Interviewer: The target is bacterial 6-carboxy-5,6,7,8-tetrahydropterin synthase, and the binder is an antibody Fv; residues are numbered sequentially along each chain.
Target sequence: MQELIITKIFSFGAAHNLDSYHGKCENLHGHNYRLEVSVKGVPDNEGMVIDYKVLKEIINKTVIEKLDHKYLNEVLDFSPTSENLLIWMKEKLENKLNSENYKLYKLVLWETESNKASIYV
Starting heavy-chain and light-chain sequences: VH: EVQLVESGGGLIQPGGSLRLSCAASGLTLGDDGMSWVRQAPGKGLEWVSVITSSGTTSYADSVKGRFTISRDNSKNTLYLQMNSLRAEDTAVYYCARRKGTKDSWGQGTLVTVSS VL: DIQMTQSPSSLSASVGDRVTITCQASQDIGLELNWYQQKPGKAPKLLIYDADNLHTGVPSRFSGSGSGTDFTFTISSLQPEDIATYYCQQLPNLRYTFGQGTRLEIK

Here is the predicted structure of the unmutated complex.
């Protein structure tokens, strides 16, 4: 069976403050995050691993609507580092992107154009 | 292994004050959202308060203005300062860690508010 | 505060039965709903997170579904060890309100 990896890219804007985590002066930082969601599987009878519209709906409802245009410190109770965001995203998405013919494979979160973190599933 | 141990419960008269403590081990308390949840005898769970890793706090309407959640990261300890206590505050008080989708609970400490 | 309404308040069923509990939020909470099990004298245990995700180590007979305001918790085949009180909990806006609970008994 030919396995393929498909990737859809999402964007969201959000702010966070990590300095108050250590009891120092607050520094509010805004980012234009880029999220790459990779799903691995075998094409179905219509030649698709997963419909991109379906993938879009799942990611928007599970992740983007929670984070976009938000101050992450006010909507998340954990420290909103890229690493912690990825672990959180994996936990919310792993079972939602799991089918007989595909599963969640990898998430990549770009905090800036040059800084990314990745998690394999 | 994550472990949460509550203390400071006891018998107090209405209008009094108590401070509950929750000592944490196996986690860095400042990294996680921490909550207080209470359960009156024979009743359901009632969320009381949360403090986030960034120090943002939120309270149930029933305790707002009377209770204060705080933490001391150097002691890895969560606190609940309870003022102007009422009989309806009688409950077992649990501390709970919430890290994204992870969840850990202590065994609770009993607070009894009675004349 | 957001109101979380659980139904039924109590329920009796036989071993092997399919059990369904519902939870209704007073406003749209997306997928941000957890289900807990609490046995007498014990702290609550997380079963389902984010509406339909099975927590690690939880038996597959437990499941959740729903979004928005209406959520369902199901035990596909009731076992004797499932005797407990079950709670839903909403998470949005850092207000972790519980439903009033559903007490489950074995006939």
């Amino acid at each position: 069976m030919q396995e393929l990896i498909i990737t859809k890219i999402f964007s969201f804007g959000a702010a966070h403050n990590l300095d108050s985590y250590h009891g120092k002066c607050e520094n509010l930082h805004g980012h234009n995050y880029r999220l790459e969601v990779s799903v691995k599987g075998v094409p179905d009878n219509e030649g698709m691993v997963i419909d991109y519209k379906v993938l879009k709906e799942i990611i928007n409802k599970t992740v983007i609507e929670k984070l976009d245009h938000k101050y992450l410190n006010e909507v998340l109770d954990f420290s909103p580092t890229s690493e912690n965001l990825l672990i959180w995203m994996k936990e919310k998405l792993e079972n939602k992107l799991n089918s007989e013919n595909y599963k969640l494979y990898k998430l990549v979160l770009w905090e800036t154009e040059s800084n990314k973190a990745s998690i394999y599933v | 292994e994550v472990q949460l141990v509550e203390s400071g419960g006891g018998l107090i008269q209405p209008g009094g004050s108590l401070r509950l403590s929750c000592a944490a081990s196996g986690l860095t308390l400042g990294d996680d959202g921490m909550s207080w949840v209470r359960q009156a005898p024979g009743k359901g769970l009632e969320w009381v308060s949360v403090i986030t890793s960034s120090g943002t706090t939120s309270y149930a309407d029933s305790v707002k203005g009377r209770f204060t959640i705080s933490r001391d990261n150097s002691k890895n300890t969560l606190y609940l300062q309870m003022n102007s206590l009422r009989a309806e505050d009688t409950a077992v008080y649990y501390c709970a860690r919430r890290k994204g989708t992870k969840d850990s609970w202590g065994q609770g400490t009993l607070v009894t508010v009675s004349s | 505060d957001i109101q979380m309404t659980q139904s039924p308040s109590s329920l009796s069923a036989s071993v092997g039965d399919r059990v369904t509990i519902t939870c209704q939020a007073s406003q749209d909470i997306g997928l941000e709903l957890n289900w807990y099990q609490q046995k007498p004298g014990k702290a609550p245990k997380l079963l389902i997170y984010d509406a339909d995700n099975l927590h690690t180590g939880v038996p597959s007979r437990f499941s959740g579904s729903g979004s928005g305001t209406d959520f369902t918790f199901t035990i596909s085949s009731l076992q004797p060890e499932d005797i407990a009180t079950y709670y839903c909990q909403q998470l949005p806006n850092l207000r972790y309100t519980f439903g009033q609970g559903t007490r489950l008994e074995i006939k």
The complexes and the binding effects we discuss come from computation, not from measurements. The first step makes two heavy-chain mutations, S54->G in CDR-H2 and G100->N in CDR-H3. How does the pair fare?

Designer: Together they are predicted to impair binding severely, so the starting sequence remains the working design. Before the change, heavy-chain S54 only brushes target N73, and heavy-chain G100 only brushes target W88. Afterwards the model settles on no reliable placement, so there are no new contacts to read. Such marginal old contacts don't explain so large a drop, and the step can't say which mutation matters more.

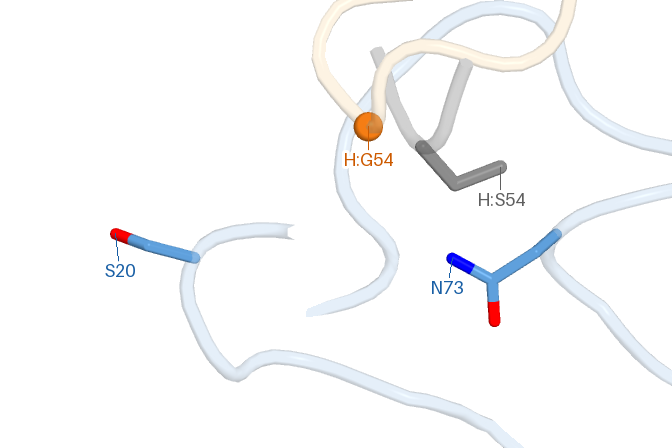
Heavy-chain S54->G near target residues S20 and N73, with the old side chain in gray, the new one in orange and the target in blue. In every panel, a dashed line is a polar contact in that particular model; the text follows the consensus of the predictions, so the two can differ.

Interviewer: The next step changes three heavy-chain residues: D31->N in CDR-H1, S53->T in CDR-H2 and R98->L in CDR-H3. What is the outcome?

Designer: The trio is predicted to be strongly deleterious, and none of it is kept. Heavy-chain S53 starts out well connected: its backbone pairs with the backbone of target D77, its side chain hydrogen-bonds to the backbone of S79, and it packs against F78 and S79. Heavy-chain R98 lies against D77, while D31 is only marginally in contact with F78 and S79. The variant has no dependable pose. One plausible factor is that leucine gives up arginine's positive charge beside the acidic D77, but the three mutations are not separated.

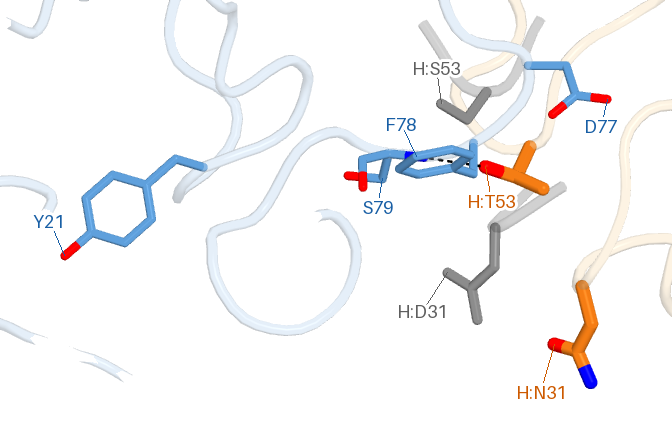
Heavy-chain S53->T and D31->N, with target residues Y21, D77, F78 and S79.

Interviewer: Now the light-chain: E32->L in CDR-L1 and Y96->S in CDR-L3. What do they do to the working design?

Designer: Binding is predicted to be much weaker with both in place, so they are dropped. In the working design, light-chain E32 forms a salt bridge with target K66 and packs against it, and light-chain Y96 hydrogen-bonds to D77. Again, the variant gives no pose worth interpreting. Leucine cannot offer a negative charge to a lysine, which probably hurts, though the contribution of Y96->S remains unknown.

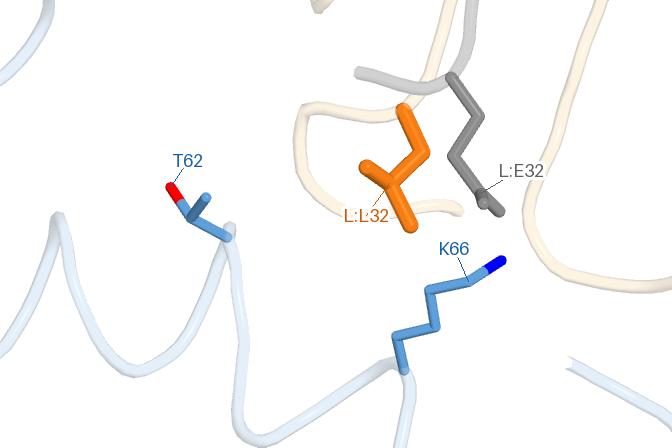
Light-chain E32->L, with target residues T62 and K66.

Interviewer: The following step pairs heavy-chain S53->A in CDR-H2 with light-chain N53->T in CDR-L2. Where does that lead?

Designer: This pair is predicted to improve binding, and both mutations enter the working design. Heavy-chain A53 gives up the side-chain hydrogen bond to S79 but keeps the backbone pairing with D77 and the packing on F78 and S79. Light-chain T53 keeps a hydrogen bond to K96 and now packs on N95 and K96, while N53's hydrogen bond to the backbone of K92 disappears. Nearby, heavy-chain S54 gains a hydrogen bond to N73, but light-chain D52 loses its salt bridge with K96. The small alanine seems to fit without the lost hydrogen bond, though the gain belongs to the pair.

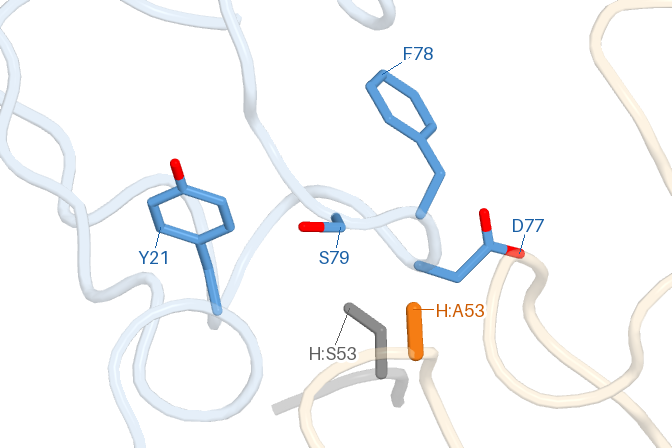
Heavy-chain S53->A, with target residues Y21, D77, F78 and S79.

Interviewer: From that working design, the next step takes heavy-chain G33->L in CDR-H1 and light-chain T53->A in CDR-L2. What happens?

Designer: The two are predicted to impair binding by a wide margin, so G33 and T53 stay. Heavy-chain G33 pairs backbone to backbone with target D77, and light-chain T53 packs on N95 and K96 and hydrogen-bonds to K96. The variant's placement is too uncertain to show what replaces these contacts. Alanine cannot make threonine's side-chain hydrogen bond, and leucine is far bulkier than glycine; either could contribute.

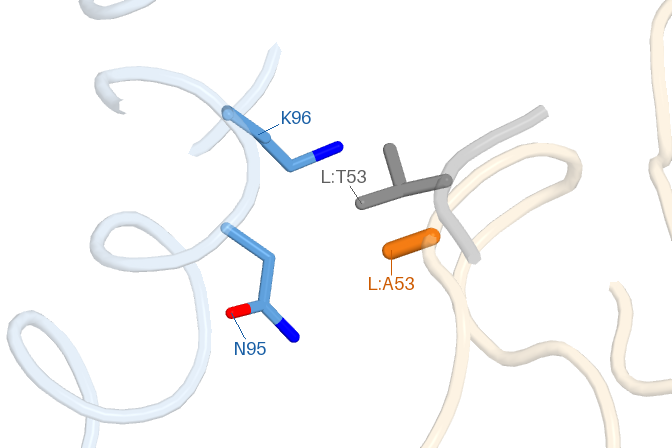
Light-chain T53->A, laid onto the earlier design's pose, with target residues N95 and K96.

Interviewer: Three mutations come next: heavy-chain S54->L in CDR-H2, heavy-chain T101->H in CDR-H3 and light-chain E32->V in CDR-L1. How do they score as a group?

Designer: As a group they are predicted to be highly deleterious, and the working design is unchanged. Heavy-chain S54 hydrogen-bonds to target N73, T101 makes only slight contact with E91, and light-chain E32 holds its salt bridge with K66. No trustworthy pose emerges for the variant. Leucine and valine both remove polar groups that face polar or charged partners, a likely handicap, but the damage can't be divided among the three.

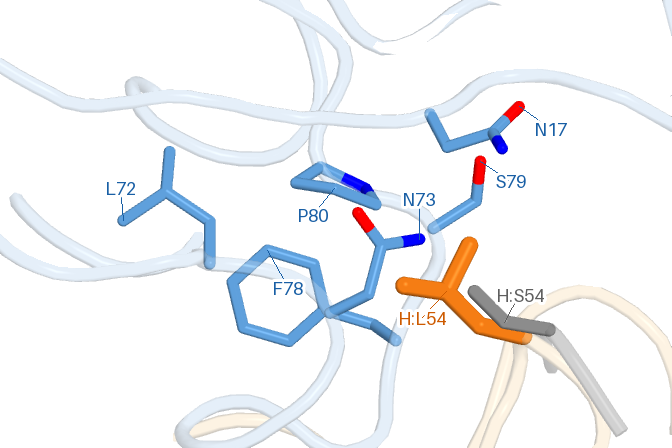
Heavy-chain S54->L, laid onto the earlier design's pose, with target residues including N73, F78, S79 and P80.

Interviewer: Heavy-chain G33 in CDR-H1 is then mutated on its own, G33->H. Does the working design gain or lose?

Designer: It loses: the mutation is predicted to impair binding, though less drastically than the previous step, and G33 is retained. The modelled binder sits differently on the target. Instead of pairing with the D77 backbone, heavy-chain H33 packs on E94 and N95. A plausible reading is that the larger side chain doesn't suit the original arrangement at D77. Because this mutation is alone, the predicted loss is its own.

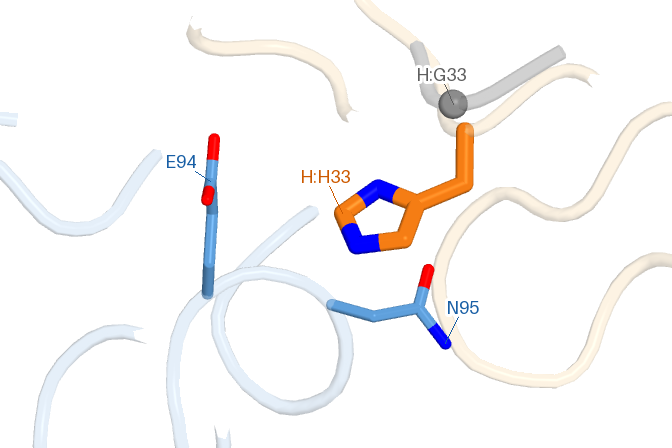
Heavy-chain G33->H, with the old binder laid onto the new pose and target residues E94 and N95.

Interviewer: Two CDR-H3 positions on the heavy-chain change together next, R98->K and G100->F. What is the result?

Designer: The pair is predicted to be beneficial, and both mutations carry forward. In the current working design, heavy-chain R98 has no lasting contact with the target and G100 merely grazes E91. Now K98 packs on D77 and forms a salt bridge with it, while F100 packs across F78, N84, I87, W88 and E91. Light-chain Y49 loses its contacts with K92, so there is some cost. The likely benefit is a large aromatic ring covering a patch that includes F78, I87 and W88, plus a positive charge at D77, but the step doesn't rank the two.

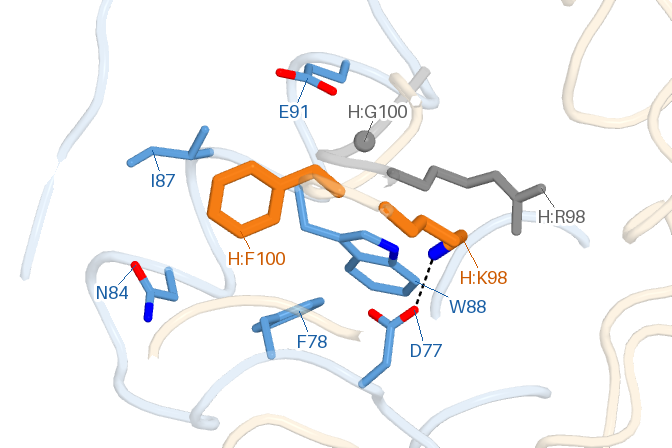
Heavy-chain G100->F and R98->K, with target residues D77, F78, N84, I87, W88 and E91.

Interviewer: The next step combines heavy-chain S54->P in CDR-H2 with light-chain L94->R in CDR-L3. How does it compare?

Designer: The combination is predicted to weaken binding greatly and is not kept. Heavy-chain S54 hydrogen-bonds to and packs on target N73; P54 packs on F78 instead. Light-chain L94 packs on E74, V75 and D77, whereas R94 makes a salt bridge with D77 and hydrogen bonds to the backbones of N73 and L76. Those are attractive contacts on paper, yet the heavy-chain loses G33's backbone pairing with D77 and A53's packing on F78 and S79. The new contacts apparently don't make up for that disruption.

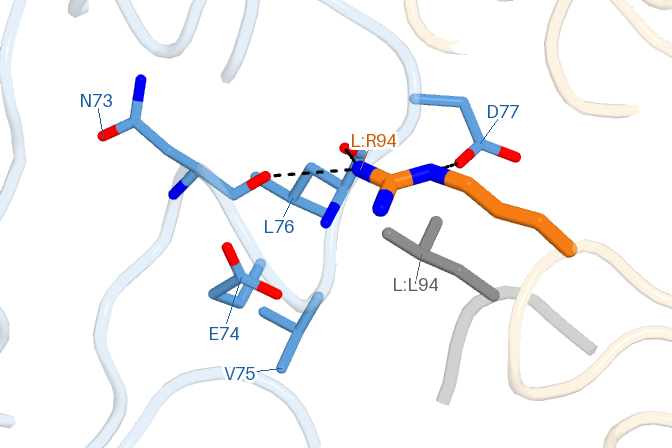
Light-chain L94->R, with target residues N73, E74, V75, L76 and D77.

Interviewer: Heavy-chain D32 in CDR-H1 is next, changed alone: D32->M. What does the prediction say?

Designer: This single mutation is predicted to be severely deleterious, so D32 remains. The aspartate has only slight contact with target D77, while M32 packs on D77 and F78 in a shifted pose. More contact at this position therefore doesn't mean stronger predicted binding. A greasy methionine against a charged aspartate is a poor match, which may be part of it, but the contacts alone don't account for the size of the loss.

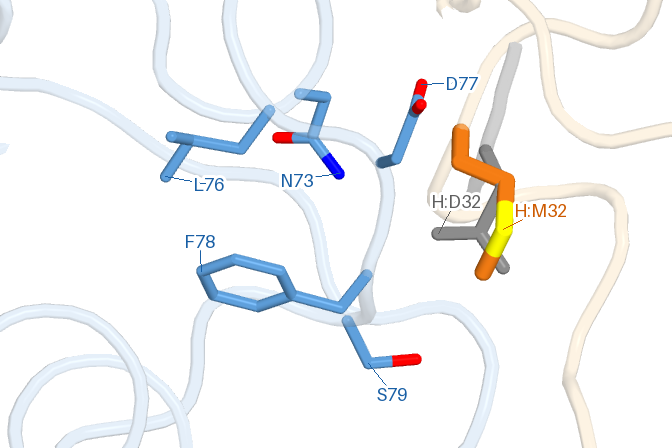
Heavy-chain D32->M, with the old binder laid onto the new pose and target residues N73, L76, D77, F78 and S79.

Interviewer: The light-chain now takes Y49->A in the framework and T53->D in CDR-L2. What changes?

Designer: Overall, very little: the pair is predicted to be neutral, and the working design keeps Y49 and T53. Light-chain Y49 hydrogen-bonds to the backbone of target E91, and A49 has no steady contact to replace it. T53 hydrogen-bonds to K96 and packs on N95; D53 still packs on N95 and hydrogen-bonds to it instead. The two effects may offset each other, or each may be small. The step can't tell these apart.

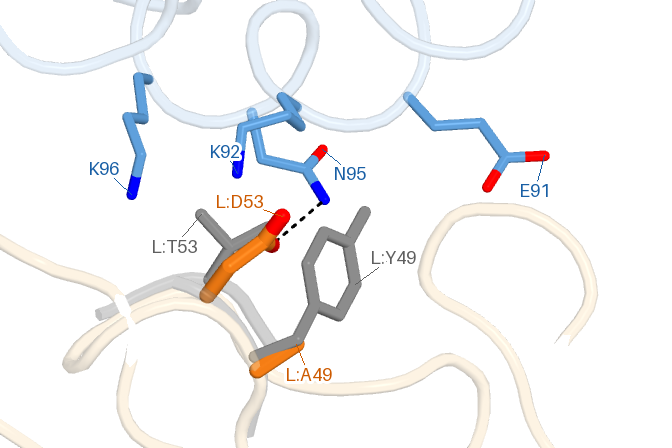
Light-chain T53->D and Y49->A, with target residues E91, K92, N95 and K96.

Interviewer: Back on the heavy-chain, G33->T in CDR-H1 is joined by T52->V in CDR-H2. How does the working design respond?

Designer: Badly: the pair is predicted to impair binding by a large amount, and neither mutation is adopted. Heavy-chain T33 actually makes more contacts with target D77 than G33 does, hydrogen-bonding to its side chain and backbone and packing on it. V52 packs on D77 just as T52 does. Elsewhere, though, S54 loses its hydrogen bond and packing with N73, and A53 no longer packs on S79. Crowding by a side chain at position 33 could be behind this, but the step doesn't isolate it.

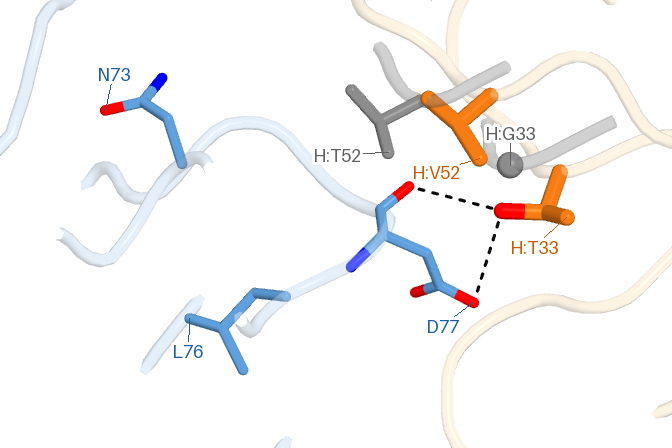
Heavy-chain T52->V and G33->T, with target residues N73, L76 and D77.

Interviewer: The next step has heavy-chain K102->R in CDR-H3, light-chain L31->W in CDR-L1 and light-chain L94->G in CDR-L3. What is predicted?

Designer: The three together are predicted to impair binding, and the working design stands. Heavy-chain K102 has a salt bridge with target E91, but R102 barely reaches E91 and E94. Light-chain W31 keeps L31's packing on K61 and T62 and adds K96. Light-chain G94 has no steady contact, where L94 packed on E74, V75 and D77. Glycine has no side chain to fill that space, a likely weakness, but the three mutations share the result.

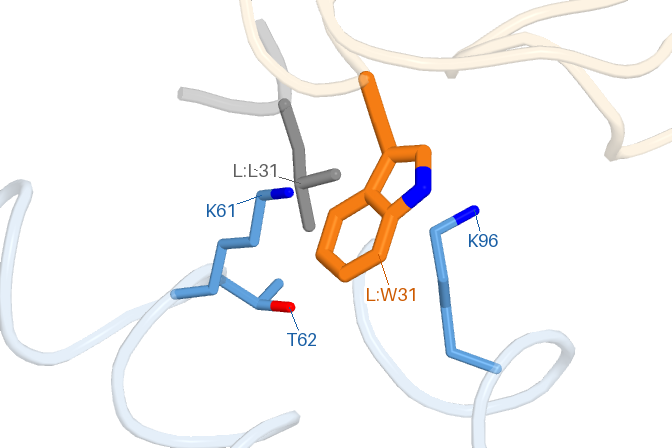
Light-chain L31->W, with target residues K61, T62 and K96.

Interviewer: Light-chain position 31 in CDR-L1 is then mutated alone, L31->F. Which way does it go?

Designer: Upward: L31->F is predicted to improve binding, and it joins the working design. Like leucine, light-chain F31 packs on target K61 and T62, and it also reaches K96. D52 now packs on K96 and S67 hydrogen-bonds to K61, while T53 loses its hydrogen bond to K96. The broader aromatic surface probably lies well against the long lysine side chains. Since nothing else is mutated, the predicted gain can be assigned to this change.

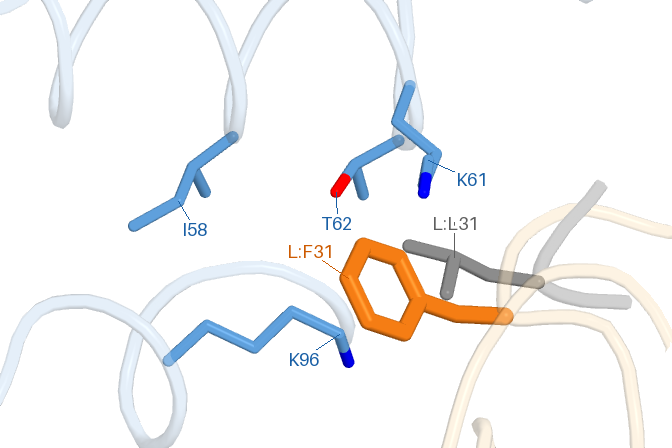
Light-chain L31->F, with target residues I58, K61, T62 and K96.

Interviewer: Another single mutation follows, heavy-chain S54->T in CDR-H2. What effect does it have?

Designer: Practically none: S54->T is predicted to be neutral, so the serine stays. Heavy-chain T54 keeps the hydrogen bond to target N73 and the packing on it, and also touches S79. Both residues carry a hydroxyl group, which probably explains why they are interchangeable here.

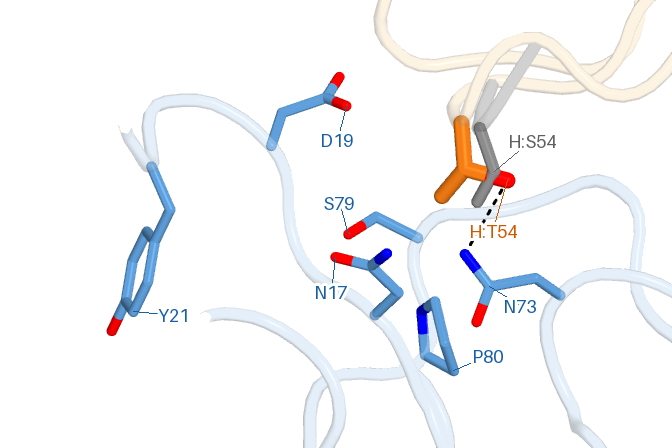
Heavy-chain S54->T, with target residues including N73, S79 and P80.

Interviewer: The next step joins heavy-chain S58->K in CDR-H2 with light-chain G30->L in CDR-L1 and light-chain T53->S in CDR-L2. How do they do?

Designer: As a set they are predicted to be beneficial, and all three are carried forward. Heavy-chain S58 has no steady contact, whereas K58 forms a salt bridge with target E74. Light-chain G30 hardly meets K61, but L30 packs on K61, E65 and K66. S53 packs on N95 just as T53 did. The new salt bridge and the added packing are the likeliest sources of the gain, though their shares are unknown.

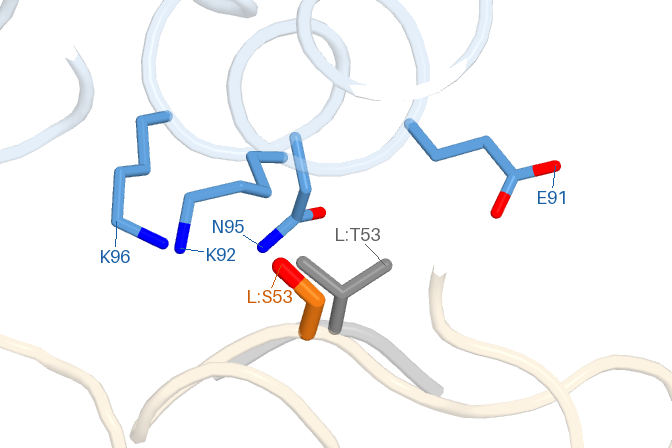
Light-chain T53->S, with target residues E91, K92, N95 and K96.

Interviewer: Now heavy-chain D32->H in CDR-H1 goes with light-chain F31->D in CDR-L1. What is the verdict?

Designer: The pair is predicted to impair binding, so D32 and F31 are kept. Heavy-chain H32 stays on the fringe of the interface, near target D77 and F78. Light-chain D31 trades F31's packing on K61, T62 and K96 for salt bridges with K66 and K96. At the same time, E32 loses its salt bridge with K66 and L30 its packing on K61. The extra acid may simply compete with E32 for the same lysine, which would explain why more charge doesn't help.

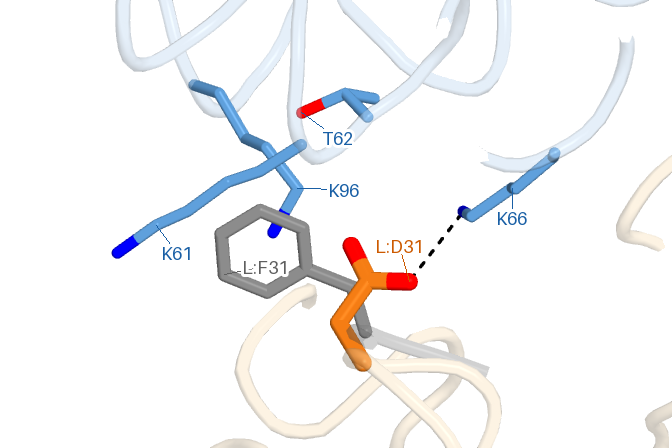
Light-chain F31->D, with target residues K61, T62, K66 and K96.

Interviewer: Which design is the overall best, then?

Designer: The one that came out of the step with heavy-chain K58 and light-chain L30 and S53. It is predicted to bind far better than the start, and its modelled interface is confident. On the heavy-chain it carries A53, K58, K98 and F100; on the light-chain, L30, F31 and S53.
Best heavy-chain and light-chain sequences: VH: EVQLVESGGGLIQPGGSLRLSCAASGLTLGDDGMSWVRQAPGKGLEWVSVITASGTTKYADSVKGRFTISRDNSKNTLYLQMNSLRAEDTAVYYCARKKFTKDSWGQGTLVTVSS VL: DIQMTQSPSSLSASVGDRVTITCQASQDILFELNWYQQKPGKAPKLLIYDADSLHTGVPSRFSGSGSGTDFTFTISSLQPEDIATYYCQQLPNLRYTFGQGTRLEIK

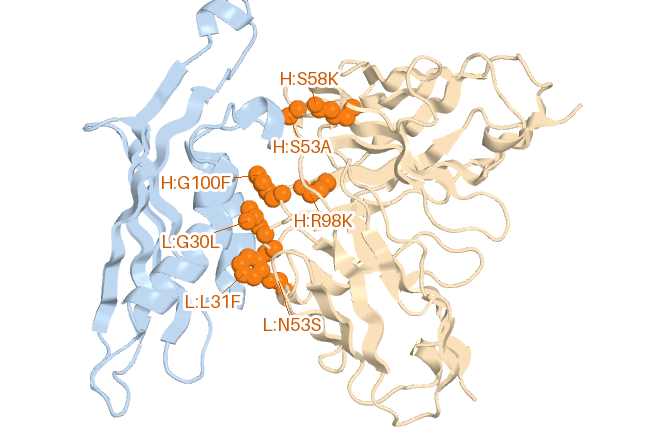
The whole final complex, with the target in pale blue, the binder in pale orange and the side chains that differ from the start as orange spheres.

Interviewer: What does this target want from a binder?

Designer: On the heavy-chain, the predictions favor a large aromatic at position 100, over target F78, I87 and W88, and lysines at 98 and 58 to meet the acids D77 and E74. Those gains came in combinations, so the individual credit is open. Position 53 does well as a small alanine, and position 54 wants a small hydroxyl residue beside N73: serine and threonine are equivalent, while the steps with glycine, leucine or proline there all fared much worse. Position 33 is best left as glycine. Histidine alone is predicted to hurt, and the steps with leucine and threonine did worse still. D32 is also best kept, since methionine alone is strongly unfavorable.

On the light-chain, the target offers a row of lysines: K61, K66, K92 and K96. The predictions favor phenylalanine at position 31, the clearest single gain, with leucine at 30 beside it. They also favor keeping the acids: E32 pairs with K66, D50 with K92 and K96, and D52 with K96. Both steps that replaced E32 with a greasy residue did far worse, though never by that change alone. L94 is worth keeping for its packing on E74, V75, L76 and D77, as the steps with arginine or glycine there both lost ground. Position 53 is more tolerant, with threonine, serine and perhaps aspartate all acceptable beside N95.

What to avoid is bulk at heavy-chain G33, greasy side chains where a charged or polar partner is waiting, and extra charge that displaces good packing. A new contact is no guarantee either: several variants gained contacts and were still predicted to bind worse.